# Tuning a minibinder against ribosomal RNA large subunit methyltransferase H

The target is ribosomal RNA large subunit methyltransferase H from an unclassified Anderseniella.

Target sequence: MKLTIAAIGRMKAGPMAELVDTYAQRTRQVGRQAGISALNVVDFAESRKTSASARAAEEAALLIDAAPSGAVLIVLDERGKSFNTAEFAGIIKKELESGTQDLVFAVGGPDGHAPEIRKNARYMVSFGHMTWPHMLARVLLAEQIYRVVTILVNHPYHRD

Starting binder sequence: MDYQKLNLQEALAEAEKKIDELEELVKTQDLSEEARAFFREQVGFLYLALDIQYDVAKLAKTPEYKEELKQDVIHVIREVEKFIARAQ

Computed backbone of the complex, before any changes:
Amino acid sequence: MKLTIAAIGRMKAGPMAELVDTYAQRTRQVGRQAGISALNVVDFAESRKTSASARAAEEAALLIDAAPSGAVLIVLDERGKSFNTAEFAGIIKKELESGTQDLVFAVGGPDGHAPEIRKNARYMVSFGHMTWPHMLARVLLAEQIYRVVTILVNHPYHRD
Amino acid sequence: MDYQKLNLQEALAEAEKKIDELEELVKTQDLSEEARAFFREQVGFLYLALDIQYDVAKLAKTPEYKEELKQDVIHVIREVEKFIARAQ
Repeated sequence: MKLTIAAIGRMKAGPMAELVDTYAQRTRQVGRQAGISALNVVDFAESRKTSASARAAEEAALLIDAAPSGAVLIVLDERGKSFNTAEFAGIIKKELESGTQDLVFAVGGPDGHAPEIRKNARYMVSFGHMTWPHMLARVLLAEQIYRVVTILVNHPYHRD
Repeated sequence: MDYQKLNLQEALAEAEKKIDELEELVKTQDLSEEARAFFREQVGFLYLALDIQYDVAKLAKTPEYKEELKQDVIHVIREVEKFIARAQ
């Protein structure tokens, strides 16, 4: 199964980008034992439309189009279900067992998600019930994916 | 408090203090089991975010990057303040 983080907002070179790349590399290395062949990270520029709803709609189309046909879409949204690490691992394991080929994590821009992306989501998830700065949210997601993959292969990174 | 007057390290320390305060409230307030579980979960994600922000701060080289990171830390402080108000 291939994992993809599709995110609104281009991450500039620096410490956050280095952390995301580190977690993506570790996920690829450790995930092979669990049938996880890659963690890809793709970003898109924020919409330049004049209204928040128009920006979110344009951005939703980009995120939906980033998902291959038959991909399972997981949307990060503060209104989504907040999963502890074990519950999040359960989602990933279920999709592996179901034969899912592509699992795409959608991270919105500053204006949040348009309703259209929620209609395409298999899962709506949150890291708690708060708003995150959007670059920090991407780093959190990359760390949590790595942590989940370490749980699936019983790697000592995660401790209960 | 005017968090904009803090430097990056002071902002990180203030965020830690606020998350510690929230954690203490979760332990000591008369909360339903559902409310306690809700706030405990928020505290867990807040500490994870703080750990990442400390790691990023160690590698931040320019004043501009440090200022951007400070704004992210202040955002987290504001979210913690909302939870502190709700837990009381």

Every structure and binding effect described here is a computational prediction, not a measurement.

## 1. L46M and A60K

Can you order L46M with A60K without worrying about losing binding?

Prediction: No, binding likely drops sharply.

In binder helix 2, L46 rests against target M130 and W132, whereas methionine keeps only M130. In a binder loop, K60 reaches target P15, which alanine only grazed. Branched leucine may fill its hydrophobic site better, but either mutation could be responsible. The starting binder remains the parent sequence.

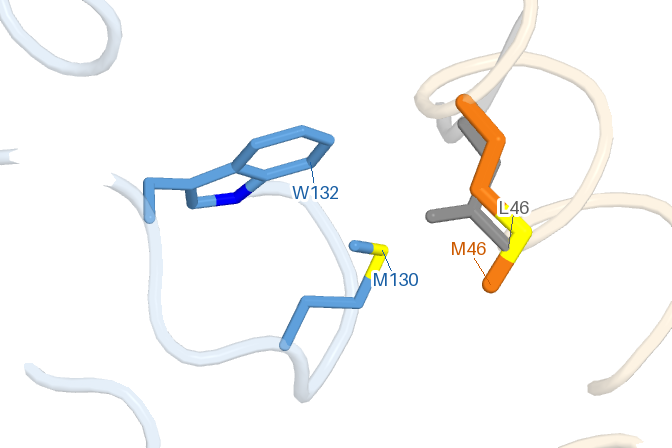
L46M beside target M130 and W132, with the old side chain gray, the new one orange and target residues blue. Throughout, dashed lines are the polar contacts of just the one model drawn; the description keeps to bonds found in a majority of the models.

## 2. Y65M

Any binding penalty from Y65M?

Prediction: None, and no bonus either.

Y65, in binder helix 3, lies against target P15 and hydrogen-bonds to the backbone of M16. Methionine keeps only the P15 contact, while binder D55, V56 and L59 pick up target L19. The hydrogen bond seems dispensable or compensated, and the parent sequence stays.

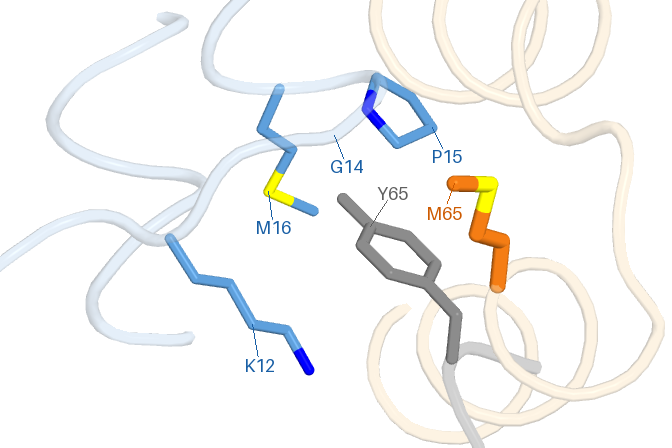
Y65M near target K12, G14, P15 and M16.

## 3. D72W and E79Y

If the D72W and E79Y mutant were made, would it lose grip on the target?

Prediction: Yes, its grip would loosen greatly.

Both sit in binder helix 3. W72 adds target L136 to aspartate's P133 contact. Y79 still touches target M130, but trades glutamate's hydrogen bond to T131 for bonds to the H129 and M130 backbone. Binder Q42, F45 and L46 each lose a contact, so the added bulk may displace helix 2. Neither mutation is kept.

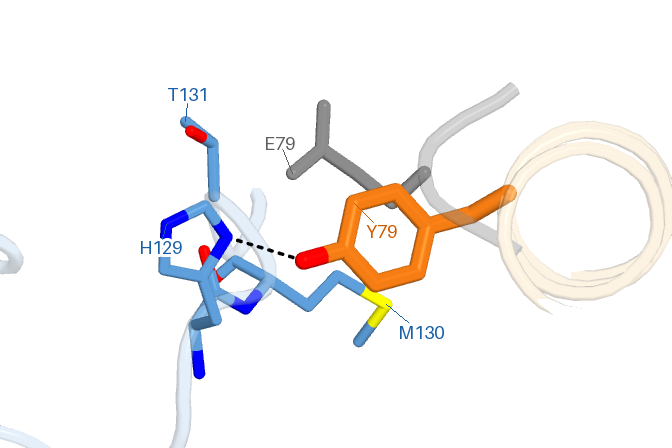
E79Y with target H129, M130 and T131.

## 4. E41Q and H75W

Is E41Q with H75W likely to strengthen binding?

Prediction: No, it is probably neutral.

In binder helix 2, Q41 retains glutamate's hydrogen bond to target S82 and adds one to its backbone. In helix 3, W75 extends histidine's coverage of target T131, W132 and P133 to M130 and L136, but bonds only to the backbone of T131, losing its side chain. Gains and losses may cancel, and the parent sequence stands.

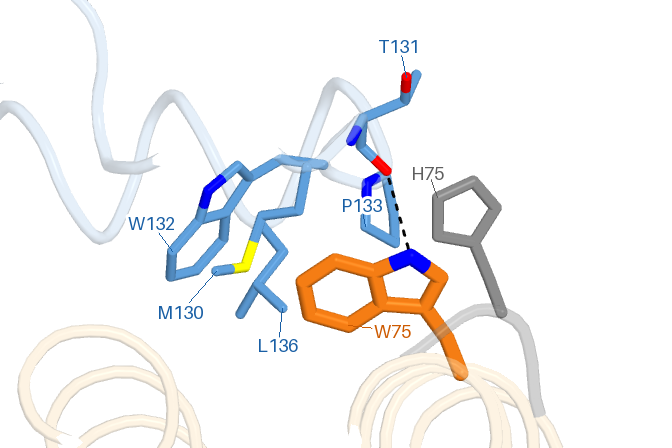
H75W against target M130, T131, W132, P133 and L136.

## 5. L48H and D72Q

Can you order L48H with D72Q and count on keeping binding?

Prediction: No, binding likely drops.

L48, in binder helix 2, leans on target L140 and Q144. Histidine hydrogen-bonds to target E143 and Q144 but leaves L140. Binder Q72 keeps target P133 and adds M16. Polar bonds may be poor payment for lost hydrophobic contact, though the change at 72 could also matter. The mutant is set aside.

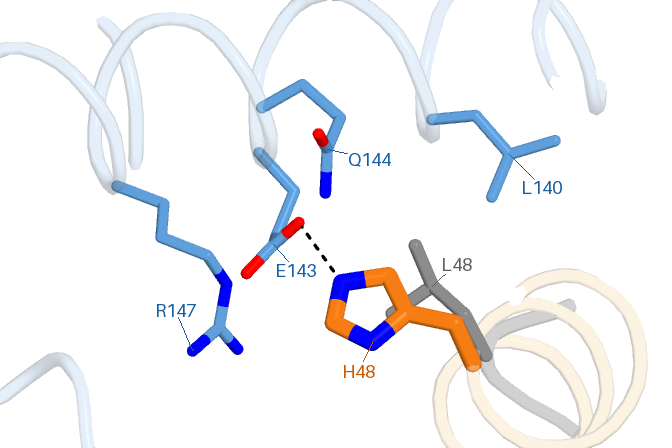
L48H near target L140, E143, Q144 and R147.

## 6. L59A and A60D

Any binding penalty from L59A with A60D?

Prediction: None, and no gain either.

At the end of binder helix 2, alanine still touches target P15 as L59 did. In the adjoining loop, D60 gives up alanine's faint P15 contact. This edge of the interface appears to tolerate both a smaller side chain and a charge. The parent sequence is unchanged.

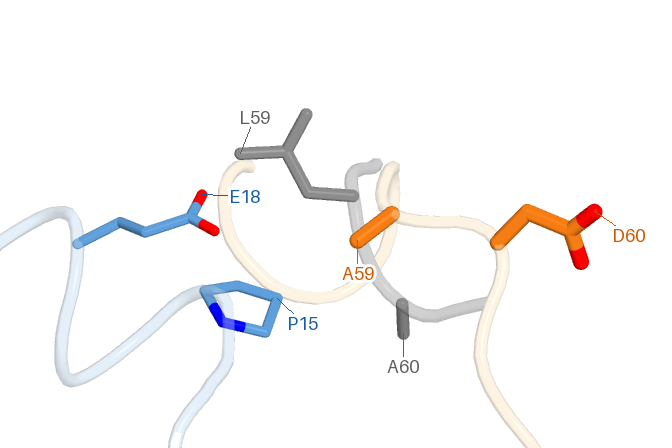
L59A and A60D beside target P15 and E18.

## 7. E68G and E79L

Would a mutant carrying E68G and E79L lose its grip?

Prediction: No, its grip would stay about the same.

In binder helix 3, G68 removes a salt bridge to target K12. L79 loses glutamate's hydrogen bond to target T131, keeps M130 and adds W132. Either those polar links contribute little or the new hydrophobic contact offsets them. Neither mutation goes forward.

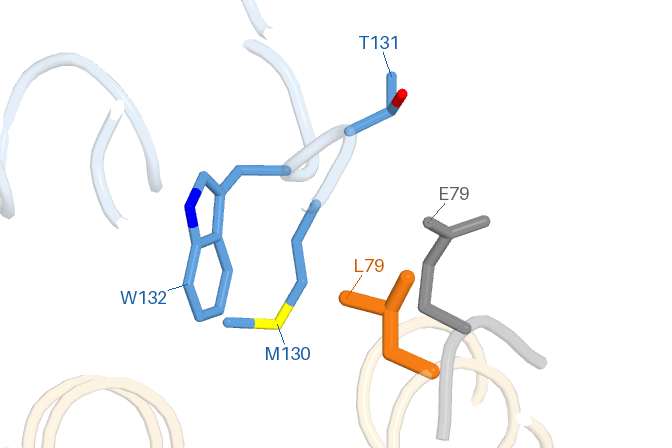
E79L with target M130, T131 and W132.

## 8. I52S and D72S

Is I52S with D72S likely to strengthen binding?

Prediction: No, it probably weakens it.

I52, in binder helix 2, covers target V139 and L140. Serine abandons both for a hydrogen bond to E143, and binder L48 also loses L140. Binder S72 touches target P133 as aspartate did. Uncovering the hydrophobic patch is a plausible cause, though the mutations are not tested separately. The parent sequence stays.

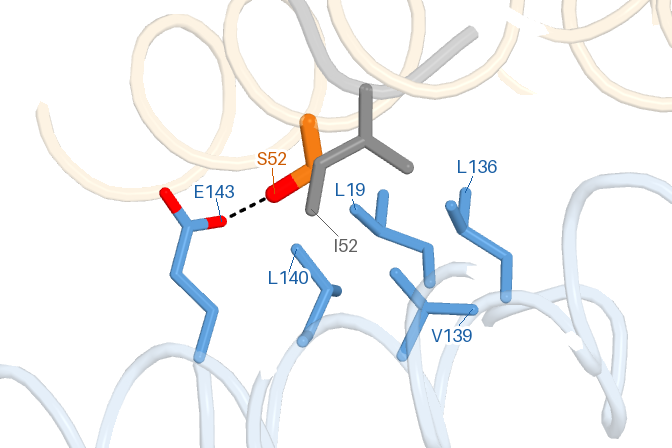
I52S near target L19, L136, V139, L140 and E143.

## 9. A49H

Can you order A49H without risking binding?

Prediction: Yes, binding should hold steady.

Histidine meets target W132 just as alanine does at this spot in binder helix 2. Neighbors adjust: binder F45 leaves W132 and gains target S82, while binder I52 gains target E143. There seems to be room for a ring but no reward for it, so A49 stays.

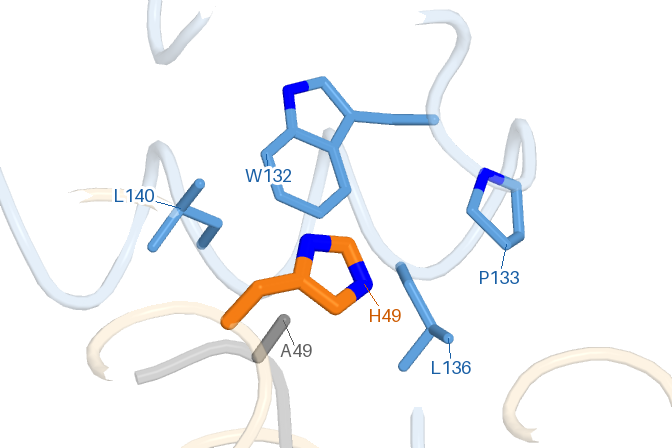
A49H beside target W132, P133, L136 and L140.

## 10. Y65F and L69K

Any binding penalty from Y65F with L69K?

Prediction: Yes, a large one.

In binder helix 3, F65 keeps target P15 but lacks the hydroxyl that bonds to the M16 backbone. K69 presses on target M16, which leucine only brushed, and binder E68 loses its salt bridge to target K12. Since Y65M loses the same hydrogen bond without a predicted cost, suspicion falls on the lysine, a positive charge beside a hydrophobic residue. Both mutations are dropped.

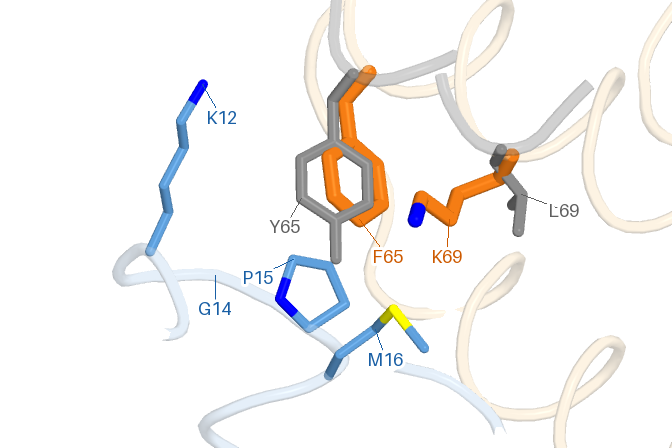
Y65F and L69K near target K12, G14, P15 and M16.

## 11. F45M

If the F45M mutant were made, would its hold on the target slip?

Prediction: No, its hold would be much the same.

F45, in binder helix 2, touches target F127, G128 and W132. Methionine loses G128 but keeps both aromatic partners, suggesting that a flexible hydrophobic chain can substitute for the ring. With no gain, F45 remains.

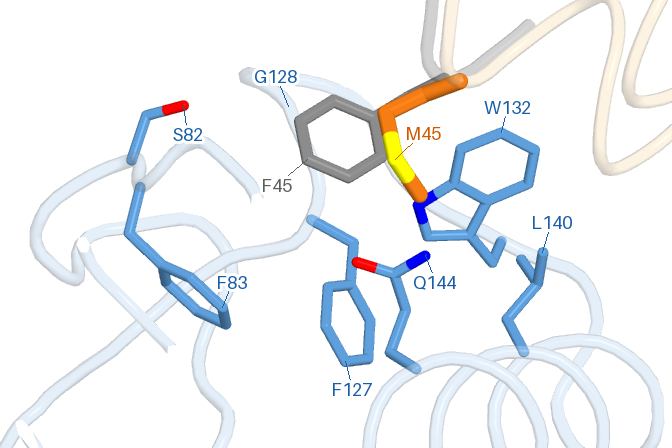
F45M among target S82, F83, F127, G128, W132, L140 and Q144.

## 12. Q53N and F83L

Is Q53N with F83L likely to strengthen binding?

Prediction: No, it probably weakens it greatly.

In binder helix 2, the shorter N53 scarcely reaches target L136, where glutamine rested. In helix 3, L83 loses phenylalanine's contact with target M130 and finds no stable replacement. Lost reach at either position could explain the result. The parent sequence is retained.

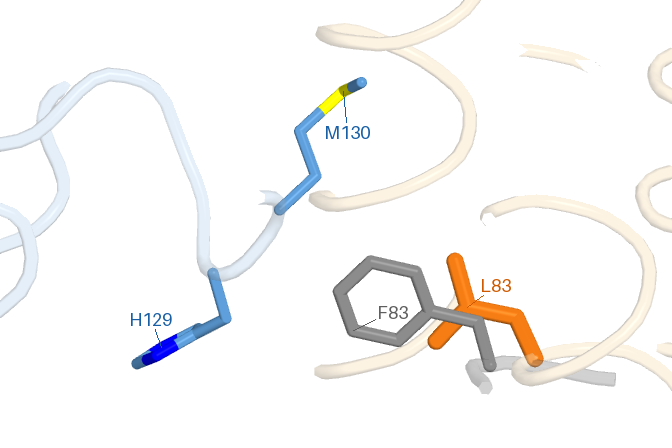
Binder F83L near target H129 and M130.

## 13. F45Y and I52M

Can you order F45Y with I52M without worrying about losing binding?

Prediction: No, binding likely falls.

Both helix 2 positions keep their contacts. Binder Y45 adds a hydrogen bond to the backbone of target F83, and binder M52 adds target E143. Elsewhere, binder Q42 loses target G128 and M130, and binder H75 loses a bond to target T131. Similar losses occur in neutral mutants, so the contacts do not explain this result. Neither mutation is adopted.

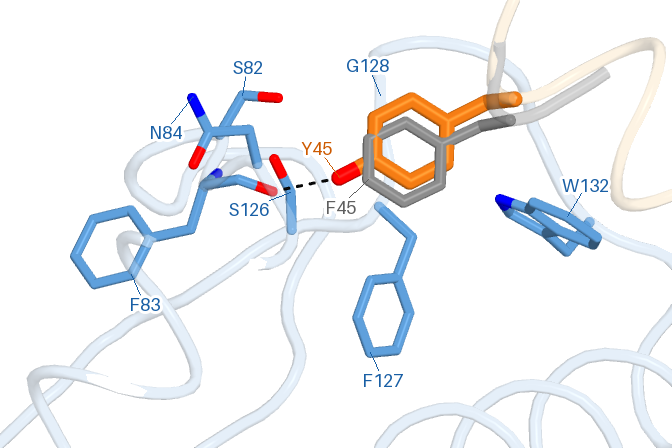
F45Y among target S82, F83, N84, F127, G128 and W132.

## 14. F83M

Any binding penalty from binder F83M?

Prediction: None; it brings a bonus.

In binder helix 3, methionine keeps phenylalanine's contact with target M130 and adds H129, while binder E79 now also rests against target T131. A long, flexible side chain may follow this target loop better than a rigid ring. This mutant becomes the parent sequence.

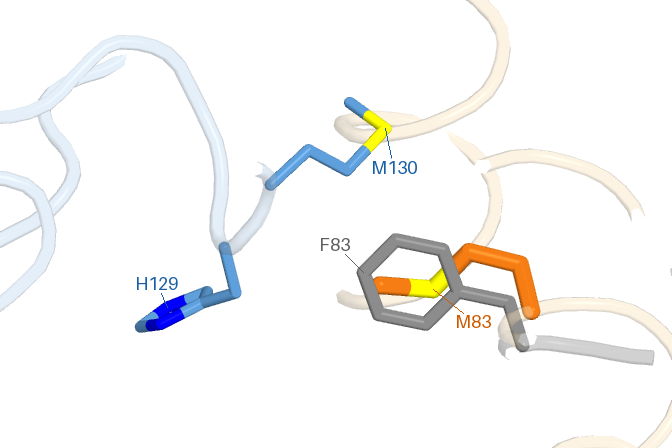
Binder F83M beside target H129 and M130.

## 15. L48W and Y65D

If L48W and Y65D were added, would the binder lose grip?

Prediction: No, its grip would tighten.

In the parent sequence, binder L48 touches target L140, E143 and Q144. Tryptophan keeps L140 and Q144, reaches F127 and hydrogen-bonds to E143. Unlike histidine, it supplies a polar bond while still covering L140. Binder D65 keeps target P15 but loses tyrosine's K12 contact and M16 backbone bond. Tryptophan is the more obvious source of the gain, though its effect is not isolated. Both mutations are carried forward.

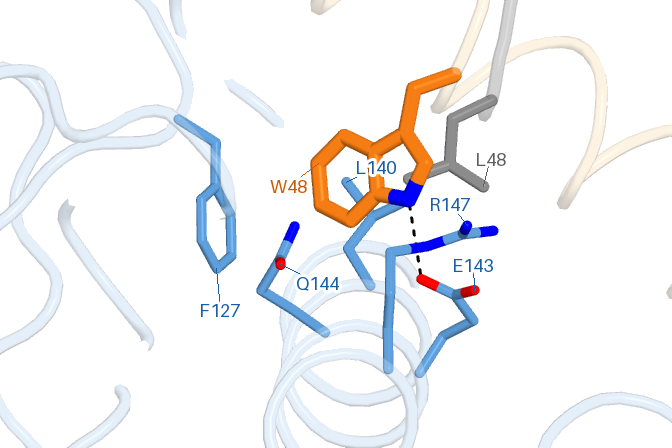
L48W with target F127, L140, E143, Q144 and R147.

## What the predictions favor

The best design carries L48W, Y65D and F83M. It is predicted to bind far better than the starting binder, with a confidently modelled interface.

Final binder sequence: MDYQKLNLQEALAEAEKKIDELEELVKTQDLSEEARAFFREQVGFLYWALDIQYDVAKLAKTPEDKEELKQDVIHVIREVEKMIARAQ

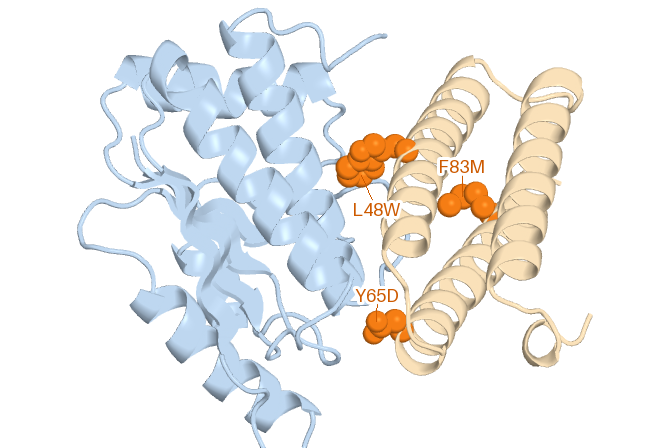
The final complex, with the target pale blue, the binder pale orange and side chains that differ from the start as orange spheres.

The predictions favor hydrophobic coverage of target F127, M130, W132 and L140, supplied by binder F45, L46, W48, A49, I52 and V76. Position 48 appears to suit a large ring that can also donate a hydrogen bond to target E143. Position 45 accepts phenylalanine or methionine. Binder position 83 favors methionine, although its contacts do not persist in the final model, leaving the reason uncertain.

Around this core, binder Q42 bonds to the backbone of target H129, binder H75 and E79 bond to target T131, and binder Q53 reaches target L136. Binder positions 41, 59, 65, 68 and 75 tolerate some change, often tested only in pairs.

The predictions argue against trading coverage of target L140 for polar bonds at binder 48 or 52, placing lysine at 69, and shortening 53 and 83 together. They also disfavor the pairs L46M with A60K and F45Y with I52M, as well as every mutant that replaces binder D72. All these warnings come from double mutants, so none convicts a single mutation.